The target is a DUF4404 family protein from Methylococcaceae.

Target sequence: MSQQKLNDVIHELKNQIASLEVSDAQAKQKLQSLVEGLEEKLRSPADAGHHHGLVEEVRDSVEHFEVEHPRITAILNDLMMTLSNMGI

Starting nanobody, numbered sequentially along the chain: QVQLVESGGGLVQAGGSLRLSCVVSGSVSNILLAGWYRQAPGKQRELVAAIYGDDTLYYVDSVKGRFTISKDNAKKTVYLQMNSLKPEDTADYFCNLLLGGGLGRDVWGQGTQVTVSS

Backbone model:
Amino acid sequence: MSQQKLNDVIHELKNQIASLEVSDAQAKQKLQSLVEGLEEKLRSPADAGHHHGLVEEVRDSVEHFEVEHPRITAILNDLMMTLSNMGI
Amino acid sequence: QVQLVESGGGLVQAGGSLRLSCVVSGSVSNILLAGWYRQAPGKQRELVAAIYGDDTLYYVDSVKGRFTISKDNAKKTVYLQMNSLKPEDTADYFCNLLLGGGLGRDVWGQGTQVTVSS
Repeated sequence: MSQQKLNDVIHELKNQIASLEVSDAQAKQKLQSLVEGLEEKLRSPADAGHHHGLVEEVRDSVEHFEVEHPRITAILNDLMMTLSNMGI
Repeated sequence: QVQLVESGGGLVQAGGSLRLSCVVSGSVSNILLAGWYRQAPGKQRELVAAIYGDDTLYYVDSVKGRFTISKDNAKKTVYLQMNSLKPEDTADYFCNLLLGGGLGRDVWGQGTQVTVSS
């Protein structure tokens, strides 16, 4: 259940990456790196300690995007809530 | 099904005002962002103003102080008040909802044309 919600939010992040303009190359690279890290952590045998850093990585990304990228910010806020609801 | 219907566009002289309305029909939950976008001929669609789920507001710099986004939850309507209109504001204006719930769905209206004459 919680893993499905996380996978769905990752899917939306990938959609946002695909919709970013060429002029947003730094933003695209940062989101791609975040998605790769999230997918790697999902492939590991899960425990609460293993997922601990995911919320911190998302928070750092929110701070990076919040001024110029409202859609990405909204999705990242939803991701933080999803991770928190999973006990991470 | 969620549908968005925009209204309030039209022709107006520079310096004038218009109010756009976006009526949301259907059941809606978990709105991450509600916003107004515009697209002028030959340009990319740009976000003009938005309301986050926590009611925090966003405006693009070119409209700050002139445009106001608001909502009326009882009427399920999102508004864009456009004052001090300039010819540069001429565009198709689109209402959008970005929905959560894991699928990250965008819902778009059909758009309403705003033309500002000099």

All structures and binding effects described here are predicted by computation, and none has been measured in a lab.

Round 1 makes two substitutions in the nanobody, Y58W in CDR2 and G102H in CDR3. Tyr58 rests on the target's Pro70, while Gly102 only grazes target Asp8 and Val9. The variant scores above the starting design, and both changes are kept. Trp58 stays on Pro70 and adds a hydrogen bond to the backbone of target Val67, His102 hydrogen-bonds to Asp8, and binder Leu33 gains contact with target Ala74. Both new rings can donate a hydrogen bond, so either could be responsible.

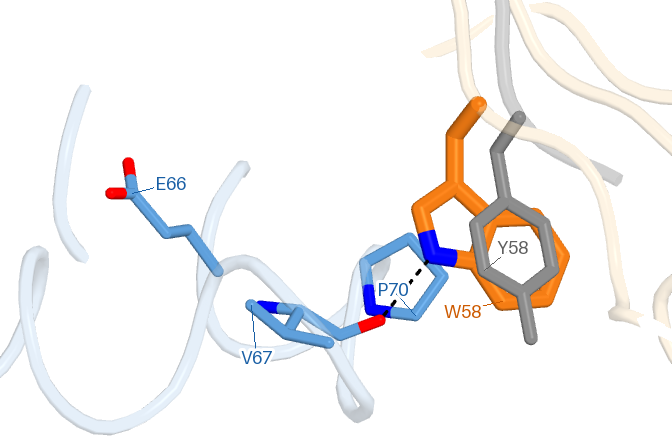
Y58W beside target Glu66, Val67 and Pro70, with the old side chain in gray, the new one in orange and target residues in blue. Throughout, dashed lines are the polar contacts of just the one model drawn; the text follows the consensus of the predictions, so the two can differ.

Round 2 tries L32P in CDR1 and L98P in CDR3. Leu32 lies against target Asp78, and Leu98 lightly touches target Arg71, Ala74 and Ile75. The result is a far poorer predicted binder, with no reliable placement on the target. Proline restricts the backbone and removes its NH, so either loop may be distorted.

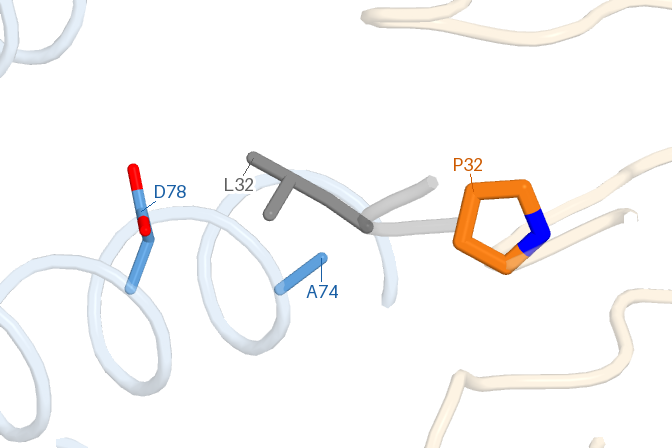
L32P overlaid on the earlier pose, near target Ala74 and Asp78.

Round 3 tests L103G alone, removing a CDR3 side chain that just brushes target Glu12. Predicted binding is essentially unchanged, and the substitution is not kept. Gly103 sits loosely by target Asp8 and Glu12, and binder His102 loses its packing against Asp8. The leucine apparently contributes little here.

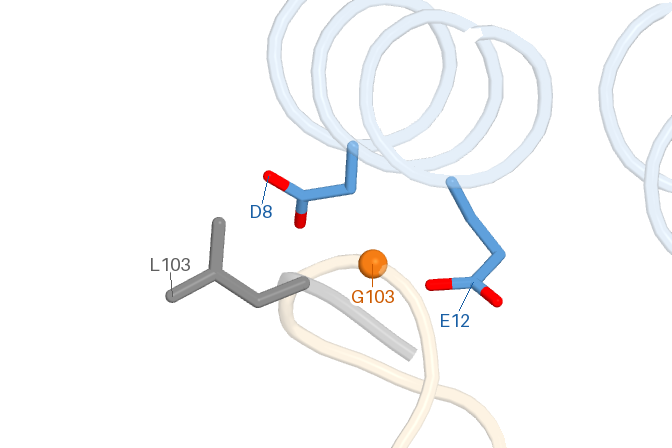
L103G with target Asp8 and Glu12.

Round 4 pairs L33V in CDR1 with Y52W in CDR2. Leu33 contacts the target's Pro70, Arg71 and Ala74, and Tyr52 covers its Pro70, Thr73 and Ala74. The modelled interface deteriorates sharply, and no convincing bound arrangement emerges. Shortening one side chain while enlarging another on the same patch of helix may spoil the fit.

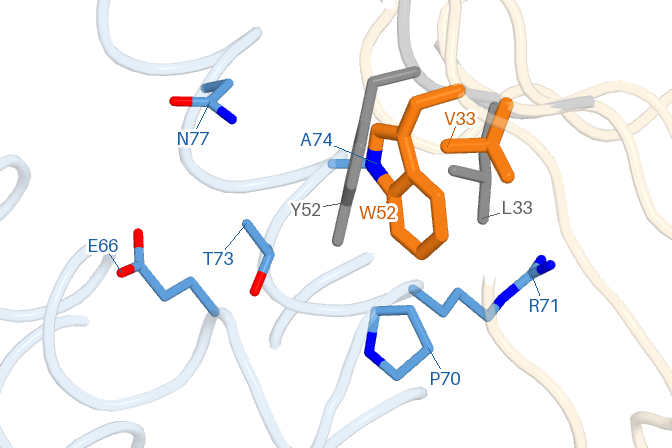
Y52W and L33V around target Pro70, Arg71, Thr73 and Ala74.

In round 5, CDR3 receives H102G and L103S. His102 hydrogen-bonds to target Asp8 and packs against it, whereas Leu103 hardly reaches target Glu12. The variant scores about level with the best design so far and is set aside. Gly102 and Ser103 make only glancing contact with those same partners. The histidine seems dispensable, which points to Trp58 as the useful change in round 1 without proving it.

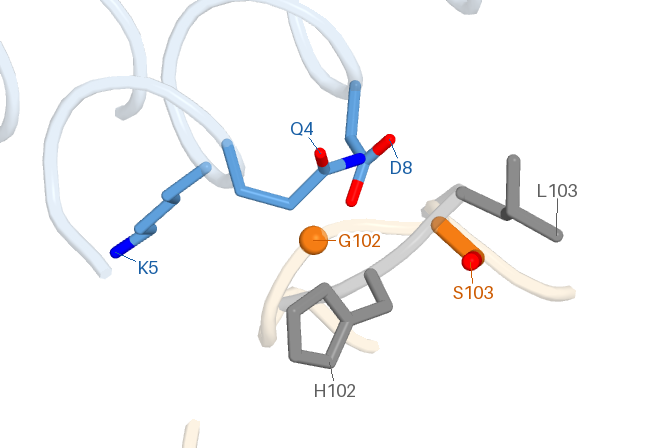
H102G and L103S, shown with target Gln4, Lys5 and Asp8.

Round 6 puts a charge in each CDR with N30R, Y52E and G101R. Asn30 and Gly101 skim target Asp78 and Asp8 respectively, while Tyr52 spans target Pro70, Thr73 and Ala74. The combination is predicted to diminish binding. Arg30 forms a salt bridge with Asp78, but Arg101 finds no firm partner, Glu52 holds only Thr73, and binder His102 no longer packs against Asp8. Losing the aromatic cover on the helix plausibly outweighs the new charge pair.

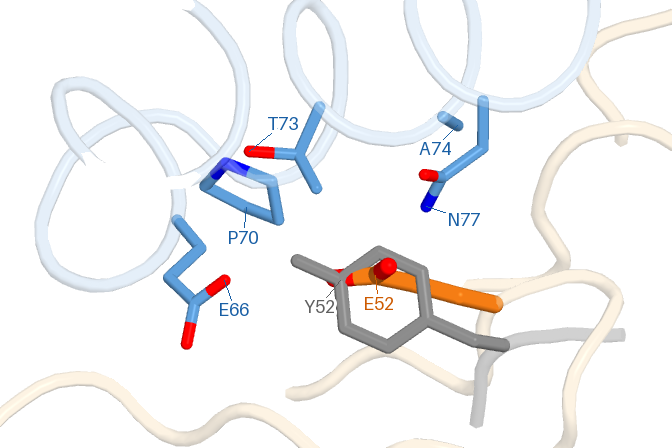
Y52E facing target Pro70, Thr73 and Ala74.

Round 7 combines I31V in CDR1, D54N in CDR2 and L103G in CDR3. Neither Ile31 nor Asp54 has a consistent target contact, and Leu103 grazes target Glu12. The modelled interaction gets stronger, and all three are carried forward. Asn54 settles against target Asn77, and the Gly103 backbone hydrogen-bonds to target Asn15. Binder Tyr52 and Trp58 gain hydrogen bonds to the target backbone at Pro70 and Glu66 respectively. The backbone of binder Gly101 also bonds to target Glu12, although His102 loosens from target Asp8.

Since L103G alone was neutral, the gain probably needs at least one of its companions. Removing the negative charge at binder position 54 may ease the approach to an acidic surface, with the glycine then letting CDR3 adapt.

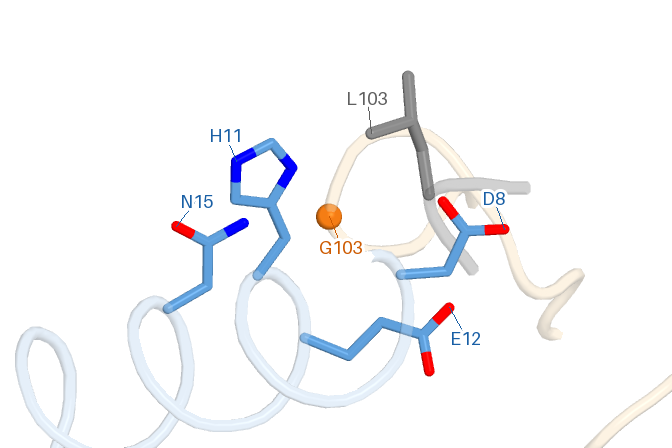
L103G alongside target Asp8, His11, Glu12 and Asn15.

Round 8 brings L32N in CDR1 and N96E in CDR3. Leu32 leans on target Asp78, and Asn96 is in marginal contact with target Arg71. This variant scores far below the best design so far and cannot be placed with confidence. Glutamate near arginine looks attractive, but it may be too long for the site, or position 32 may need its nonpolar bulk.

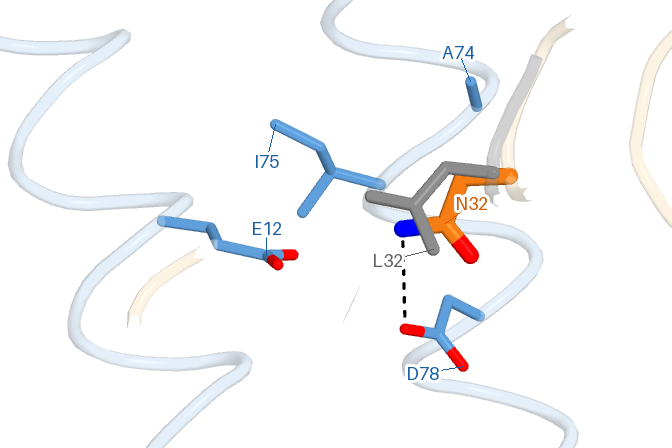
L32N near target Glu12, Ala74, Ile75 and Asp78.

Round 9 alters CDR3 with H102F and G103L. His102 now only brushes target Asp8, while the Gly103 backbone bonds to target Asn15. The modelled interaction gets much weaker. Neither new side chain finds firm contact, and the Asn15 bond disappears. CDR2 also loses its hold on target Asn77 and its bonds to the target backbone at Glu66 and Pro70. Bulky nonpolar groups facing this polar stretch may shift the whole nanobody.

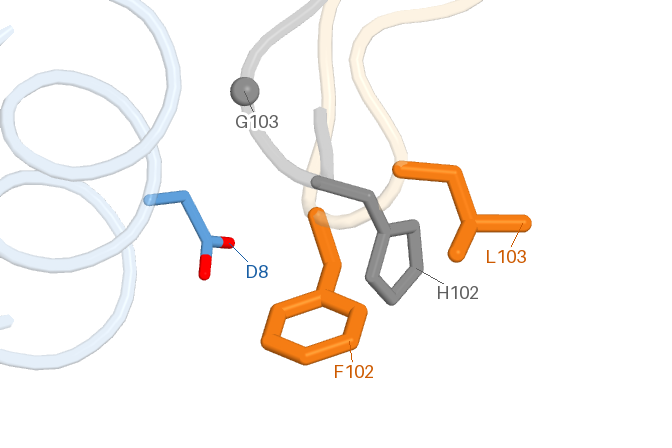
G103L and H102F near target Asp8, with the earlier binder overlaid on the new pose.

Round 10 couples G103L with Y52F in CDR2. Gly103 bonds to target Asn15, and Tyr52 supplements its packing with a hydrogen bond to the backbone of target Pro70. The pair is predicted to diminish binding greatly. Phe52 keeps the packing but lacks the hydroxyl for that bond, and Leu103 has no lasting contact. Binder Asn54 and Gly101 also let go of target Asn77 and Glu12. The missing hydrogen bonds are a likely cause, though the blame cannot be divided between the substitutions.

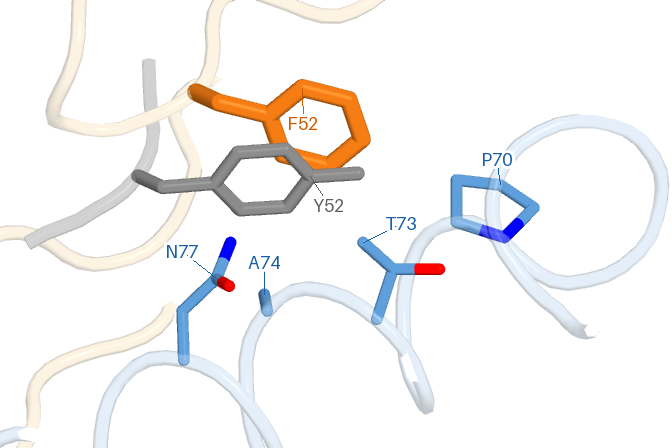
Y52F with target Pro70, Thr73, Ala74 and Asn77.

Round 11 changes all three CDRs through L32F, W58H and G104A. Leu32 contacts target Asp78, Trp58 covers target Pro70 and bonds to the backbone of Glu66 and Val67, and Gly104 skims target Glu12. The outcome is a much poorer predicted binder. Phe32 reaches further, to target Glu12 and Ile75, and the Ala104 backbone bonds to Glu12. However, His58 retains only a faint touch on Glu66, and binder Tyr37 and Tyr52 lose their hydrogen bonds to target Arg71 and Pro70. The added contacts apparently cannot compensate for disturbing this central region.

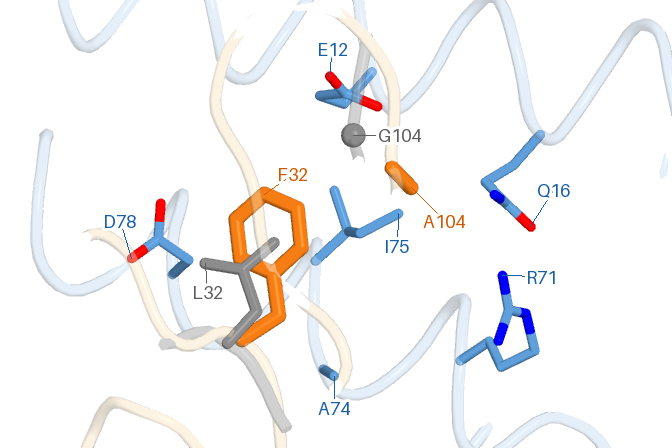
L32F and G104A among target Glu12, Arg71, Ile75 and Asp78.

Round 12 makes the single substitution D106E, lengthening the CDR3 residue that forms a salt bridge with target Arg71. The modelled interface deteriorates badly. Glu106 keeps the bridge, yet CDR2 loses contact with target Asn77 and its bonds to the target backbone at Glu66 and Pro70. Accommodating the extra methylene may push the nanobody out of register, so length seems to matter even when charge is preserved.

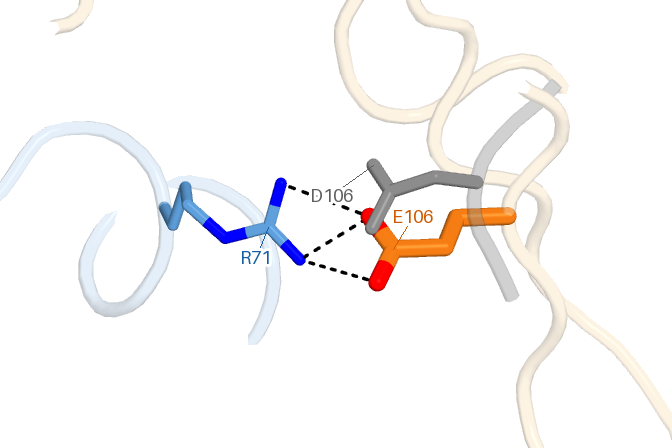
D106E next to target Arg71.

Round 13 introduces L33M, Y52F and L98Q, one per CDR. Leu33 touches target Arg71 and Ala74, Tyr52 packs and hydrogen-bonds around target Pro70, and Leu98 lies along Arg71. The design scores far below the best so far, and its position on the target is unresolved. With no contacts to inspect, the lost hydroxyl and the altered nonpolar surface around Arg71 are only possible explanations.

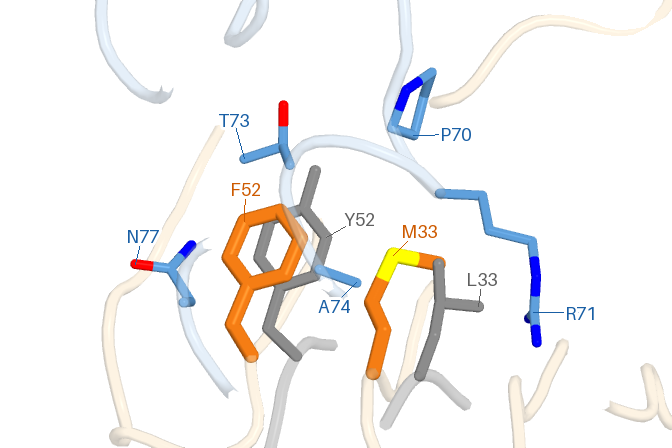
Y52F and L33M by target Pro70, Arg71, Thr73 and Ala74.

Round 14 tries Y52S and L98Y. Tyr52 in CDR2 covers target Pro70, Thr73 and Ala74, and Leu98 in CDR3 meets target Arg71. The modelled interaction gets weaker. Ser52 makes no stable contact, and CDR2 also loses its links to target Glu66 and Asn77, while Tyr98 extends from Arg71 to target Ile75. Serine is probably too small, and its cost could mask any benefit from a ring at 98.

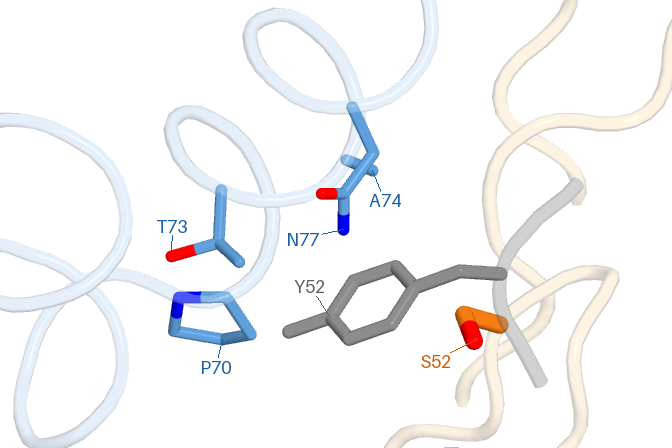
Y52S opposite target Pro70, Thr73, Ala74 and Asn77.

Round 15 tests L98W by itself, replacing the CDR3 leucine that rests against target Arg71. It is predicted to boost binding and is kept. Trp98 spreads across target Arg71, Ala74 and Ile75, and binder Asn96 hydrogen-bonds to Arg71, while binder Leu33 gives up its contact with that arginine. The broad indole likely covers the nonpolar helix surface and the arginine's aliphatic stem more fully than leucine can.

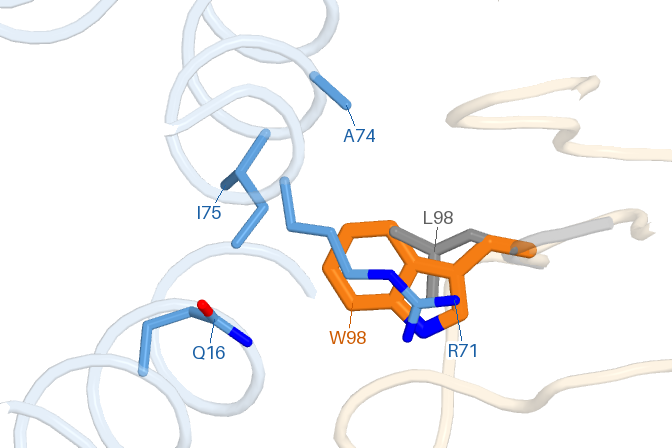
L98W with target Gln16, Arg71, Ala74 and Ile75.

Round 16 applies L33M in CDR1 with W98R and G103S in CDR3. Leu33 sits on target Ala74, Trp98 covers target Arg71, Ala74 and Ile75, and the Gly103 backbone now bonds to target His11 and Asn15. The variant is a far poorer predicted binder, with no dependable bound model. Placing a positive charge beside Arg71 is a plausible culprit, but the other substitutions may contribute.

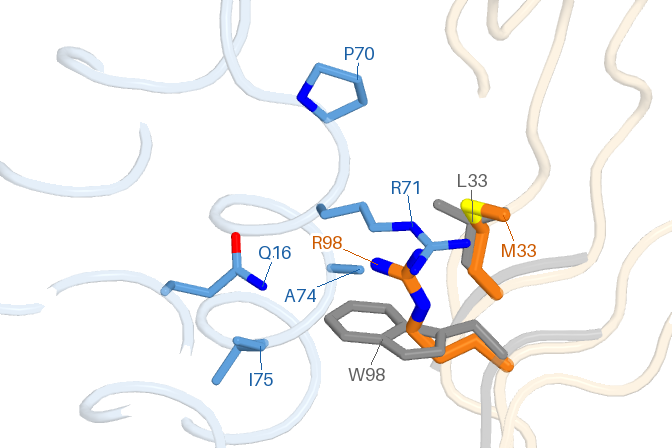
W98R and L33M superimposed on the earlier pose, near target Pro70, Arg71, Ala74 and Ile75.

Round 17 makes N54M in CDR2, where Asn54 nestles against target Asn77 and Met81. The modelled interaction becomes much weaker. Met54 finds no steady partner, binder Tyr52 comes off target Pro70, and binder Trp98 trades target Ala74 for Gln16. Despite the nearby target methionine, this site seems to suit a compact amide better than a longer nonpolar chain.

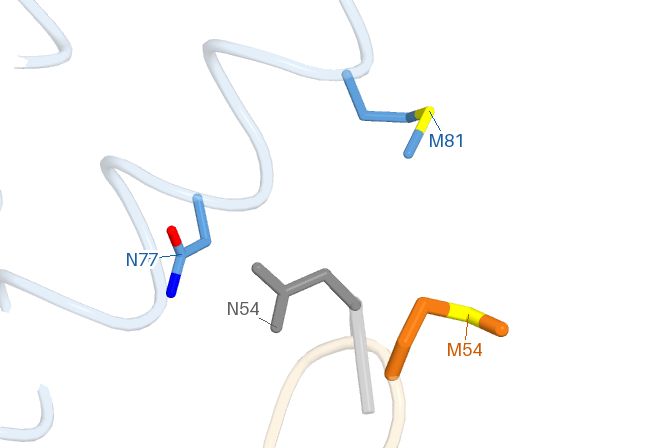
N54M beside target Asn77 and Met81.

The best design overall is the one from round 15, carrying I31V, D54N, Y58W, L98W, G102H and L103G. It scores far above the starting nanobody, and its interface is predicted with confidence.

Final sequence: QVQLVESGGGLVQAGGSLRLSCVVSGSVSNVLLAGWYRQAPGKQRELVAAIYGNDTLWYVDSVKGRFTISKDNAKKTVYLQMNSLKPEDTADYFCNLWLGGHGGRDVWGQGTQVTVSS

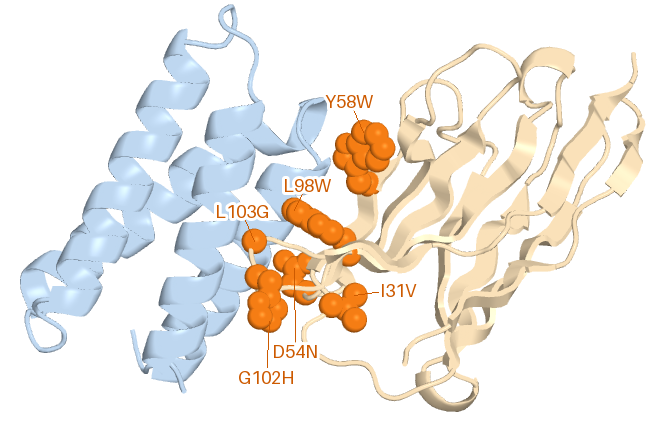
The final complex, with the target in pale blue, the binder in pale orange and side chains that differ from the start as orange spheres.

The predictions favor a binder that covers the target helix from Pro70 to Ile75 with aromatic side chains. In this nanobody, those are Trp98 over target Arg71, Ala74 and Ile75, plus Tyr52 and Trp58, which both pack against Pro70 and hydrogen-bond to the target backbone. Binder leucines 32, 33 and 47 complete the packing. Target Arg71 is best met by the short acid Asp106, supported by hydrogen bonds from binder Asn96 and framework Tyr37. At the edges, the models favor a small neutral Asn54 against target Asn77 and Met81, and glycines at binder positions 101 and 103, whose backbones bond to target His11, Glu12 and Asn15.

The clearest things to avoid in the binder are glutamate at 106 and methionine at 54, each tested alone. Combined substitutions also argue, less directly, against replacing Leu32, Leu33 or Tyr52, shrinking Trp58, putting proline, glutamine or arginine at 98, or restoring leucine at 103 once that backbone engages the target.